Designing a nanobody against resistin-like beta

The starting design was a 118-residue nanobody (VHH) that sat against a patch of strands and loops on resistin-like beta from Leptobrachium leishanense. Binding was never measured, and every structure and outcome described here was computed.

Target sequence: MVTSKKSICDYTMKVTGIIIIISLGSVLTSGYNNECCLSDLVSMDNLLKSLADKIAGKIKLACFDVHEKTDTATCPEGSTPSSCTCGMACGSWDIRSGTTCHCQCENMDWTTARCCKTAVKN

Starting nanobody: QVQLQESGGGLVQAGGSLRLSCAASGSTSSILDTGWYRQAPGKEREFVAAINRRGNTRYADSVKGRFTISRDNAKNTVYLQMNSLKPEDTAVYYCAVHDRLSPFETYWGQGTQVTVSS

Computed backbone of the complex, before any changes:
């Protein structure tokens, strides 16, 4: 005879877990059997945290500088400027199109962009 | 490493002149530009003038026509000629450089006091 609280709780946990991940503002985790379903939710949460930590540990931020003898410096595709620095003691800059440092003072002689991208550790 | 030494500060009467010097030593071949800044007591440090390797210059509006920045490449020295001085020019004057190898770093001198009396 296979009508146990265990079987029903296992099914409810699968469906509830998927709905919670997809659905915003809906709480479907107070399930059929509090003892069984609550314990399974805590175990799933711990597994998700462990997986997230492993994924984060595989990701690094790699940065390099692009230096141009003009009032702009553009990060190559796949990277984005994290900060800008300007010649002639210019302290005014902006980032255009999410890719390009632009130094706002007149007669700029150089601009440097610090370009960063996410990369996977080998 | 670049080392900077300012000199030429002092006490001067309003309407007078001073010439500041910023001598660079060490790894000077990678210097991109040199700037002069000043800081009066209780105020934030502010830009005064800048010059690059090609001799192009930039000035703060408050000093245009009175101050002249220049350079002597043979001596690795940048000068600030300050004419028609006003009491409002009283401050500690600093030179600073940016280096091509570390463009996000500013290298500062120790500063020289300029005092303009009424």

Residues are numbered sequentially along each chain, with no antibody numbering scheme. In CDR1, L32 and D33 lay against target W110. D33 also hydrogen-bonded to that tryptophan and to the backbone of target M88, despite the like charge of target D109 nearby. In CDR2, A50, N52 and R58 gathered around target M88, with N52 hydrogen-bonded to target D109 and R58 to the target backbone at M88 and A89. Framework F47 touched target A89. In CDR3, H98 and P103 met target W110, while F104 rested on a strand surface formed by target D65, S83 to T85 and T112 to R114. This nanobody was the first working design, the best so far against which a variant was compared.

1. In silico, D99T+R100P+E105D+T106F lowered the predicted affinity. None of these CDR3 positions held a steady contact with the target before or after, so the contacts did not explain the loss. An altered loop shape was one possibility. The changes were dropped.

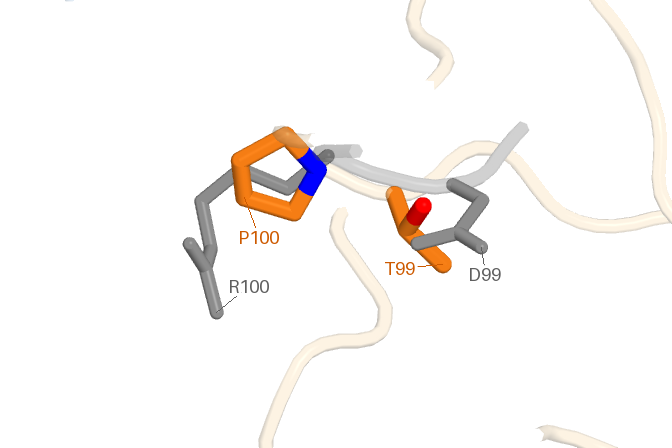
R100P and D99T, with old side chains gray and new ones orange; target residues, blue in close-ups, are too distant to appear here. Here and below, any dashes link polar atoms that lie close in one sampled model; a bond that most other predictions lack is treated as absent in the text.

2. With D33T+R58P+F104H in the binder, the complex was predicted to be far less stable, and the variant could not be placed reliably. Threonine and proline replaced side chains that had hydrogen-bonded to the backbone of target M88, and proline has no donor to offer. Histidine brought a smaller, more polar ring to the position facing the target strands. Any of these could have contributed.

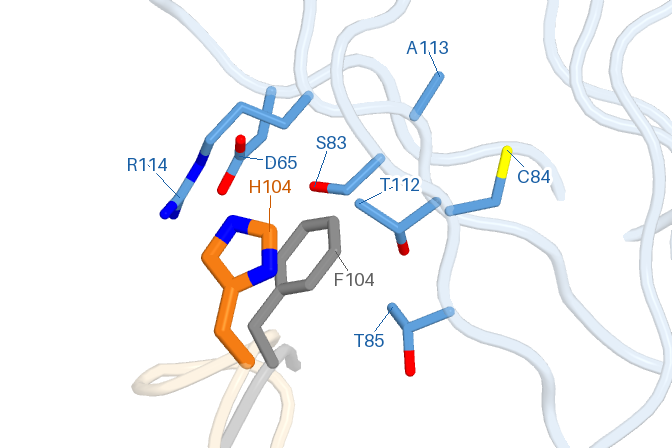
F104H, overlaid on the working design's pose, beside target D65, S83 to T85 and T112 to R114.

3. A50Y+N52H+R58Y+F104Y was likely a large setback, with no dependable binding mode predicted. The CDR2 changes put three rings where alanine, asparagine and arginine had fitted around target M88, which may have crowded it. F104Y added a hydroxyl to the ring on the target strands, but its effect could not be separated from the rest.

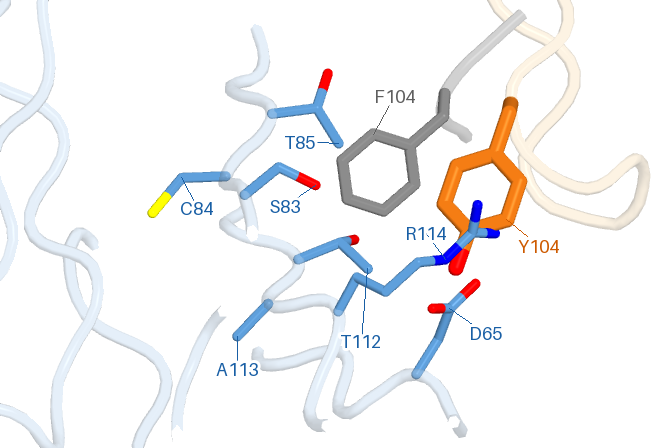
F104Y, superimposed on the working design's pose, with target D65, T85, T112 and R114 among its neighbours.

4. The D33P+A50W+R58F variant was expected to bind far more weakly than the working design, and its position on the target was uncertain. Neither proline nor phenylalanine could supply the side-chain hydrogen bonds that D33 and R58 had made to the target's M88 loop. Tryptophan may also have been too large for the space around binder A50.

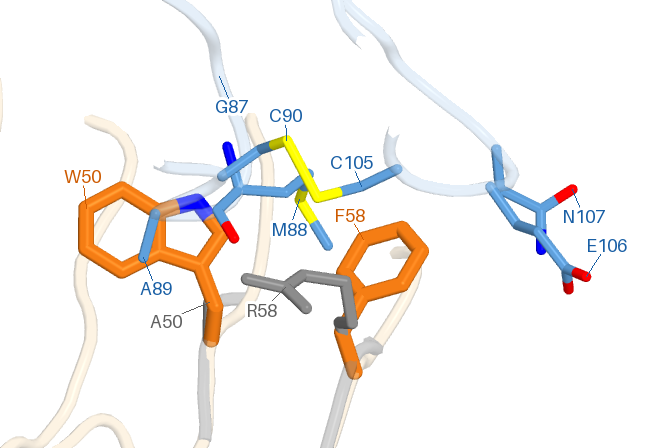
R58F and A50W, laid onto the working design's pose, near target G87 to C90 and C105 to N107.

5. Adding D33Y+A50L+R58L+F104M made the modelled binding far weaker and left no trustworthy pose. Leucines might seem natural partners for target M88, but that loop also presented polar backbone groups, which L58 could not engage as arginine had. The variant also gave up the short aspartate beside target W110 and the flat ring on the strands.

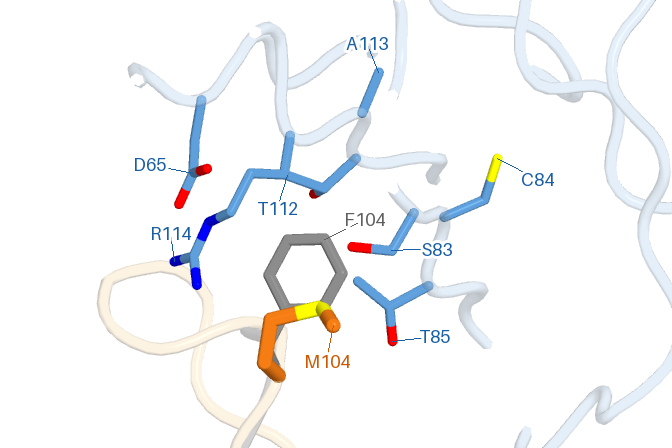
F104M, placed in the working design's pose, against target D65, S83 to T85 and T112 to R114.

6. In silico, D33G+R58K+F104L sharply lowered the predicted affinity, and no clear interface emerged. Lysine kept the charge of R58 but lacked the forked guanidinium group suited to bridging the backbone of target M88 and A89. Leucine kept the hydrophobicity of F104 without its ring. Shape may have mattered at either site, although removing the D33 side chain could also have explained the result.

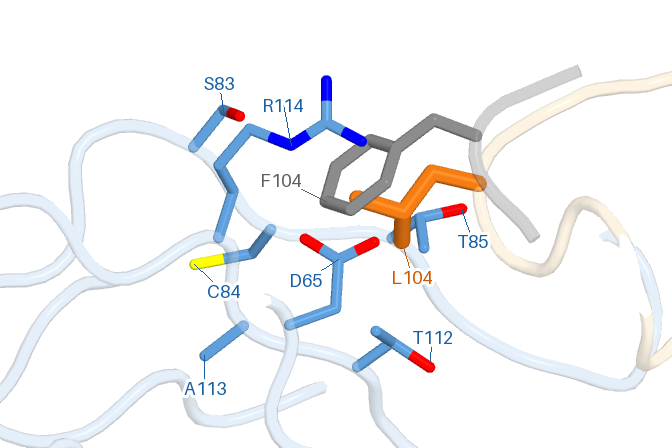
F104L, overlaid on the working design's pose, near target D65, C84, T85, T112 and R114.

7. Once the binder acquired L32D+A50Y+P103G, the computed complex was far less stable and had no reliable geometry. L32 and P103 had both offered nonpolar surface to target W110, and P103 had also touched target T112. A carboxylate and a glycine were probably poor substitutes, while tyrosine added considerable bulk at the position facing target M88.

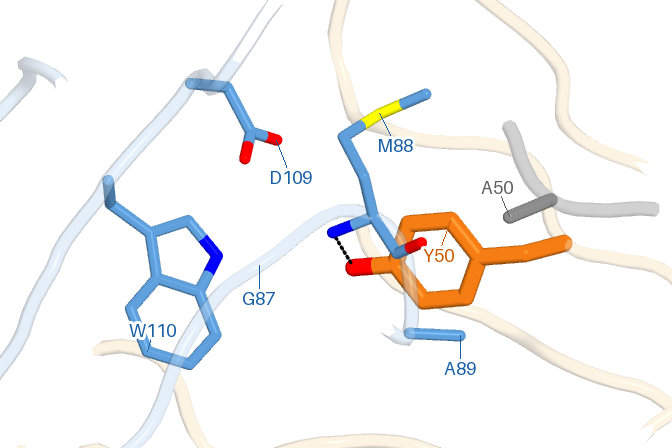
A50Y with target G87, M88, A89, D109 and W110.

8. N52K+R58V+H98W+F104S was predicted to be a major setback, and its contacts could not be assigned. The changes removed the side chains that had hydrogen-bonded to target D109 and the M88 loop, and enlarged the ring next to target W110. Serine could presumably cover little of the strand surface on which F104 had rested.

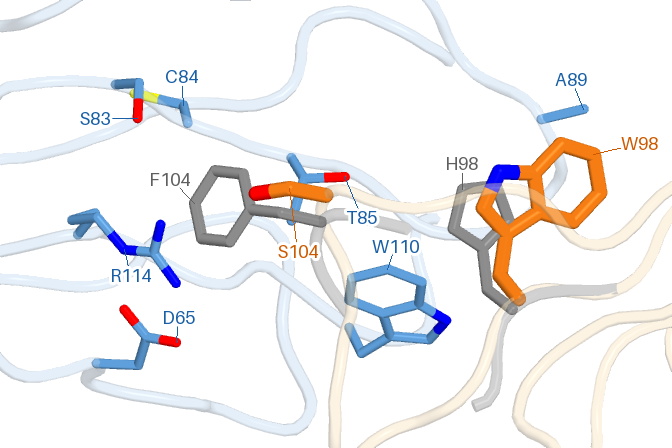
F104S and H98W, superimposed on the working design's pose, near target D65, T85, W110 and R114.

9. The L32I+D33Q+F104Y variant was expected to bind far more weakly, and it found no convincing pose. These changes were chemically modest and left R58 intact. That suggested a close steric or polar requirement at target W110, which L32 and D33 had touched, or on the strands beneath F104, or at both.

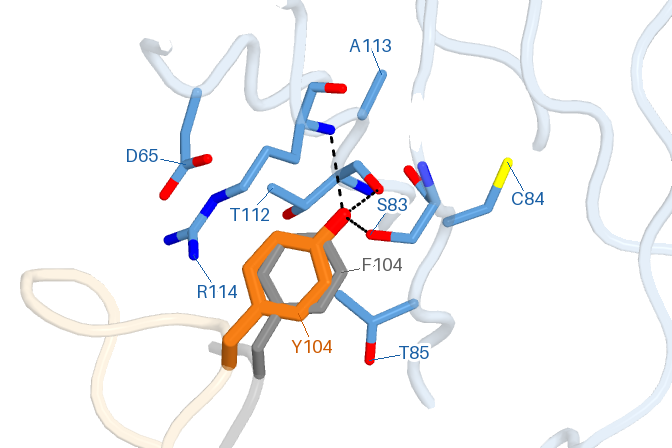
F104Y with target D65, S83 to T85 and T112 to R114.

10. Adding L32V+R58Y+P103H made the predicted binding far weaker, with the placement unresolved. Valine shortened one partner of target W110, and histidine replaced another with a polar ring. Tyrosine probably could not reproduce the hydrogen bonds from R58 to the backbone of target M88 and A89. The starting nanobody remained the working design.

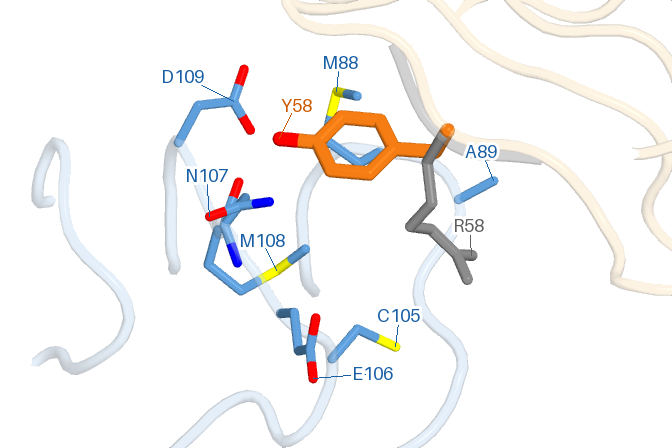
R58Y, laid onto the working design's pose, beside target M88, A89 and C105 to D109.

11. In silico, A50I+H98Q+F104W raised the predicted affinity. W104 kept the strand contacts of phenylalanine and added a hydrogen bond to target D65, something the indole NH makes possible. I50 reached target A89 as well as M88, and Q98 stayed against target W110. Elsewhere, binder N52 and R54 gained hydrogen bonds to the backbone of target N107 and K69 respectively, and R54 met target D109. Binder R58 lost its packing against target M88 and C105, and P103 its backbone hydrogen bond to target T85. The new bond to D65 was a plausible source of the gain, though no change was tested alone. This variant became the working design.

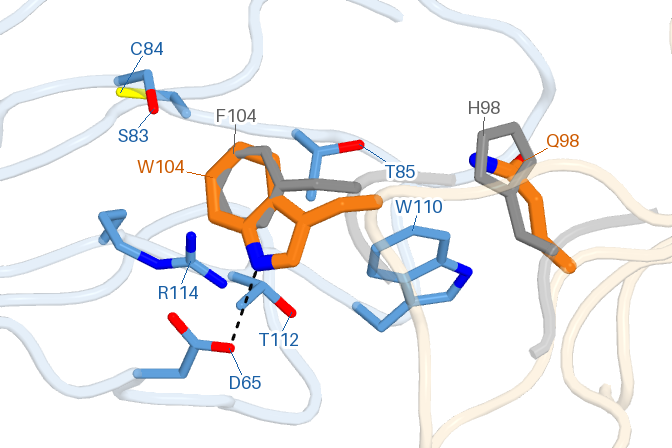
F104W and H98Q with target D65, S83 to T85, W110, T112 and R114.

12. With I50V+R54W+R58W in the binder, the modelled complex was far less stable and its arrangement uncertain. Valine lay between alanine and isoleucine in size, and both had fitted beside target M88. The tryptophans were therefore likelier causes, since they replaced arginines that had hydrogen-bonded to the target backbone, R54 at K69 and R58 at M88 and A89.

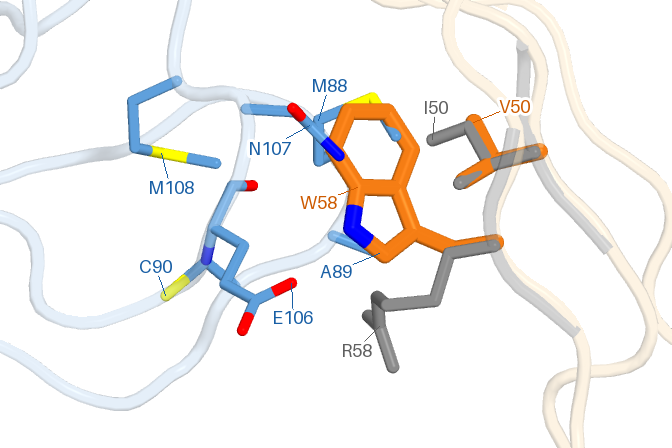
R58W and I50V, overlaid on the working design's pose, near target M88 to C90 and E106 to M108.

13. I50A+R54D+T57D+Q98R was predicted to be an improvement. Where Q98 had only leaned on target W110, the longer R98 also hydrogen-bonded to target T85 and the backbone of C86. Position 57, which had merely grazed target M88, now made a backbone hydrogen bond to target N107. A50 gave up target A89, and D54 lost the arginine's contacts with target K69 and D109. Binder D33 shifted its packing from target W110 to G87 and M88, R58 regained target C105, and N52 and N56 lost contacts with target N107. The added hydrogen bonds may have outweighed the losses, and all four changes were carried forward.

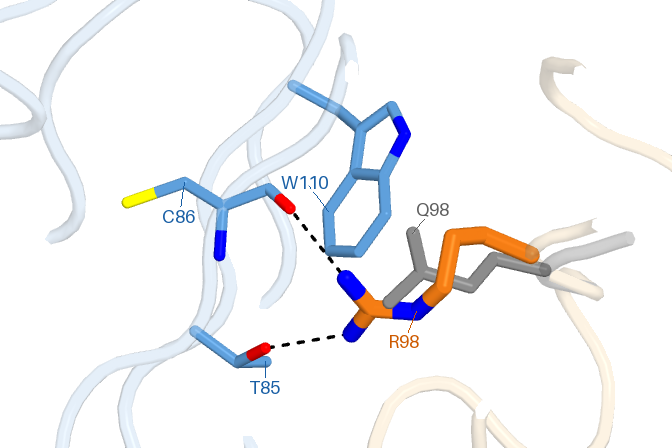
Q98R with target T85, C86 and W110.

14. The L32N+R98G+P103L variant was expected to bind far more weakly than the new working design, and it could not be positioned with confidence. All three original side chains had touched target W110. Glycine also removed the group that had bonded to target T85 and C86, so both packing and polar contacts probably suffered.

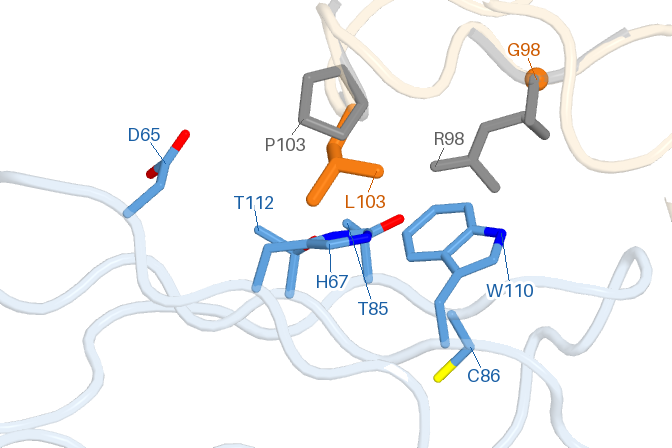
P103L and R98G, placed in the working design's pose, near target D65, H67, T85, C86, W110 and T112.

15. Adding I51N+R98V+W104Y made the computed binding far weaker and yielded no credible pose. Valine could not replace the hydrogen bonds from R98 to target T85 and C86, and tyrosine may not have met target D65 as the indole had. I51 had only brushed target M88, so any effect of asparagine there may have come through the nanobody's own fold.

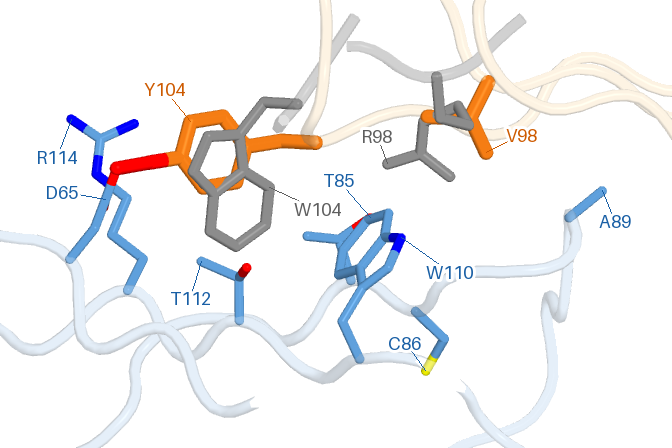
W104Y and R98V with target D65, T85, C86, A89, W110, T112 and R114.

16. In silico, D33S+R98T+W104F greatly lowered the predicted affinity, although the binder still had a defined pose. S33 kept the hydrogen bond to the backbone of target M88 but lost the one to W110, along with its packing. T98 touched target W110 without bonding to T85 or C86, and F104 covered the strands without bonding to target D65. Binder P103 regained its backbone bond to target T85 but left W110, while D57 and R100 lost target N107 and H67 respectively. Much of the packing survived, which pointed to the missing hydrogen bonds as a likely cause.

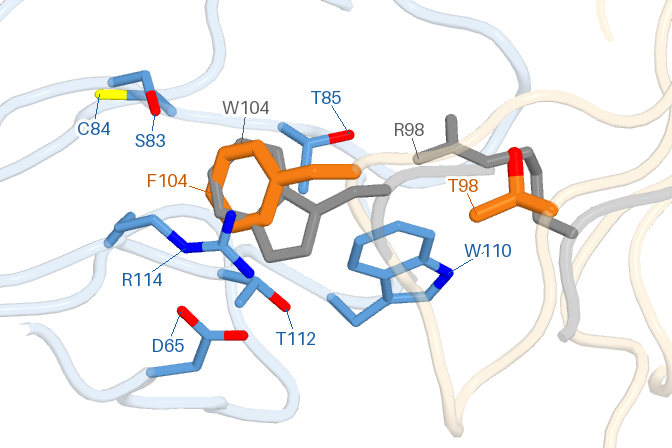
W104F and R98T with target D65, S83 to T85, W110, T112 and R114.

17. Once the binder acquired D33H+A50L+R58M+W104D, the complex was predicted to be far less stable, with no well-defined interface. Aspartate put a negative charge where tryptophan had donated a hydrogen bond to target D65, which probably cost packing and invited repulsion. Methionine kept much of the length of R58 without its donors for the target's M88 loop, and the other changes enlarged side chains facing that same loop.

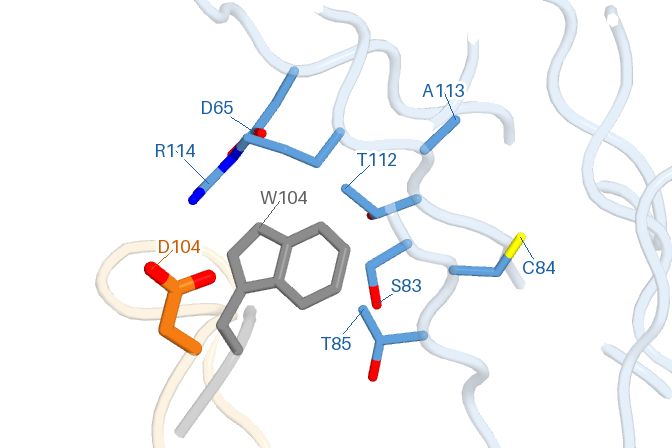
W104D, superimposed on the working design's pose, beside target D65, S83 to T85 and T112 to R114.

18. D99R+L101D+P103V was likely an improvement, according to the prediction. V103 lay against target W110 and T112 as proline had, a setting suited to a compact nonpolar side chain. Positions 99 and 101 had no lasting target contact before or after, and binder R100 lost its contact with target H67. The contacts thus did not explain the gain, which may have reflected the conformation of CDR3. All three changes entered the working design.

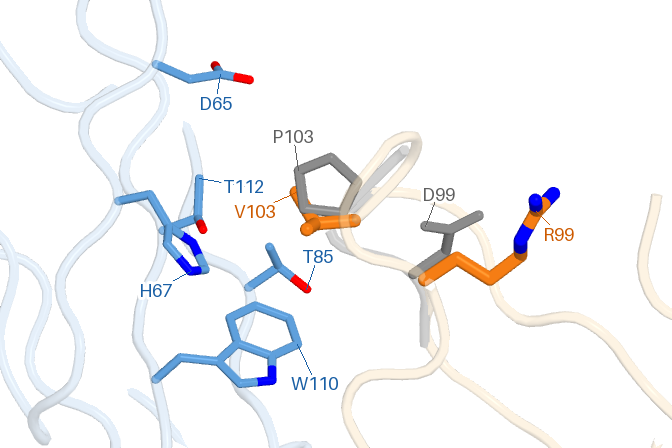
P103V and D99R with target D65, H67, T85, W110 and T112.

19. The L32G+D33W+I51G variant was expected to bind more weakly than the working design. G32 lost target W110, while position 51 still only skimmed target M88. W33 spread across target G87 to A89 and W110 and removed the like charge near D109, but it gave up the aspartate's hydrogen bonds. Binder R98 also lost its bond to the backbone of target C86. New hydrogen bonds from N52 to target D109 and from the V103 backbone to target T85, plus contact between N56 and target M88, apparently did not compensate. The changes were dropped.

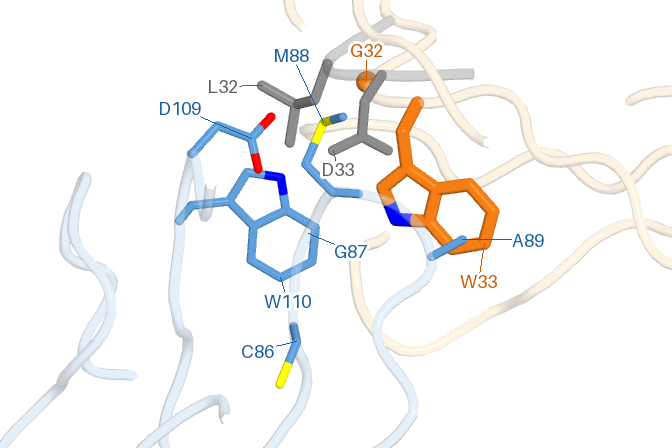
D33W and L32G with target C86 to A89, D109 and W110.

The best design overall was variant 18, which was predicted to bind far better than the start and had a confidently modelled interface. It carried R54D+T57D+H98R+D99R+L101D+P103V+F104W, position 50 having returned to alanine.

Final nanobody: QVQLQESGGGLVQAGGSLRLSCAASGSTSSILDTGWYRQAPGKEREFVAAINRDGNDRYADSVKGRFTISRDNAKNTVYLQMNSLKPEDTAVYYCAVRRRDSVWETYWGQGTQVTVSS

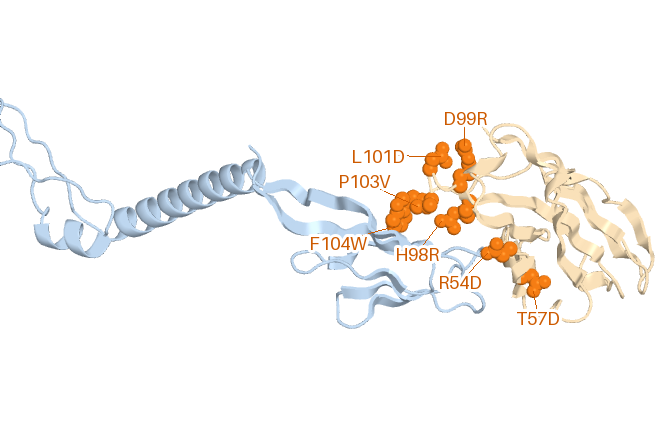
The whole final complex, with the target pale blue, the binder pale orange and the side chains that differ from the start as orange spheres.

Because changes always came in groups, the preferences of single positions remained inferences. On the target strands, the predictions favored tryptophan at binder position 104, a broad ring that could also hydrogen-bond to target D65. Around target W110, they favored a nonpolar leucine at 32, a compact valine or proline at 103, and an arginine at 98 long enough to reach target T85 and C86. At the target's M88 loop, they favored D33 and R58 as partners for the backbone, supported by N52, alanine or isoleucine at 50, and framework Y37 and F47 against target A89. Binder positions 54, 57, 99 and 101 accepted new charges.

The predictions disfavored every variant that replaced L32, D33 or R58, put an aromatic ring at 50, shortened R98, or placed anything but phenylalanine or tryptophan at 104. Above all, they favored side chains that both packed and hydrogen-bonded, and they argued against trading those bonds for hydrophobic bulk.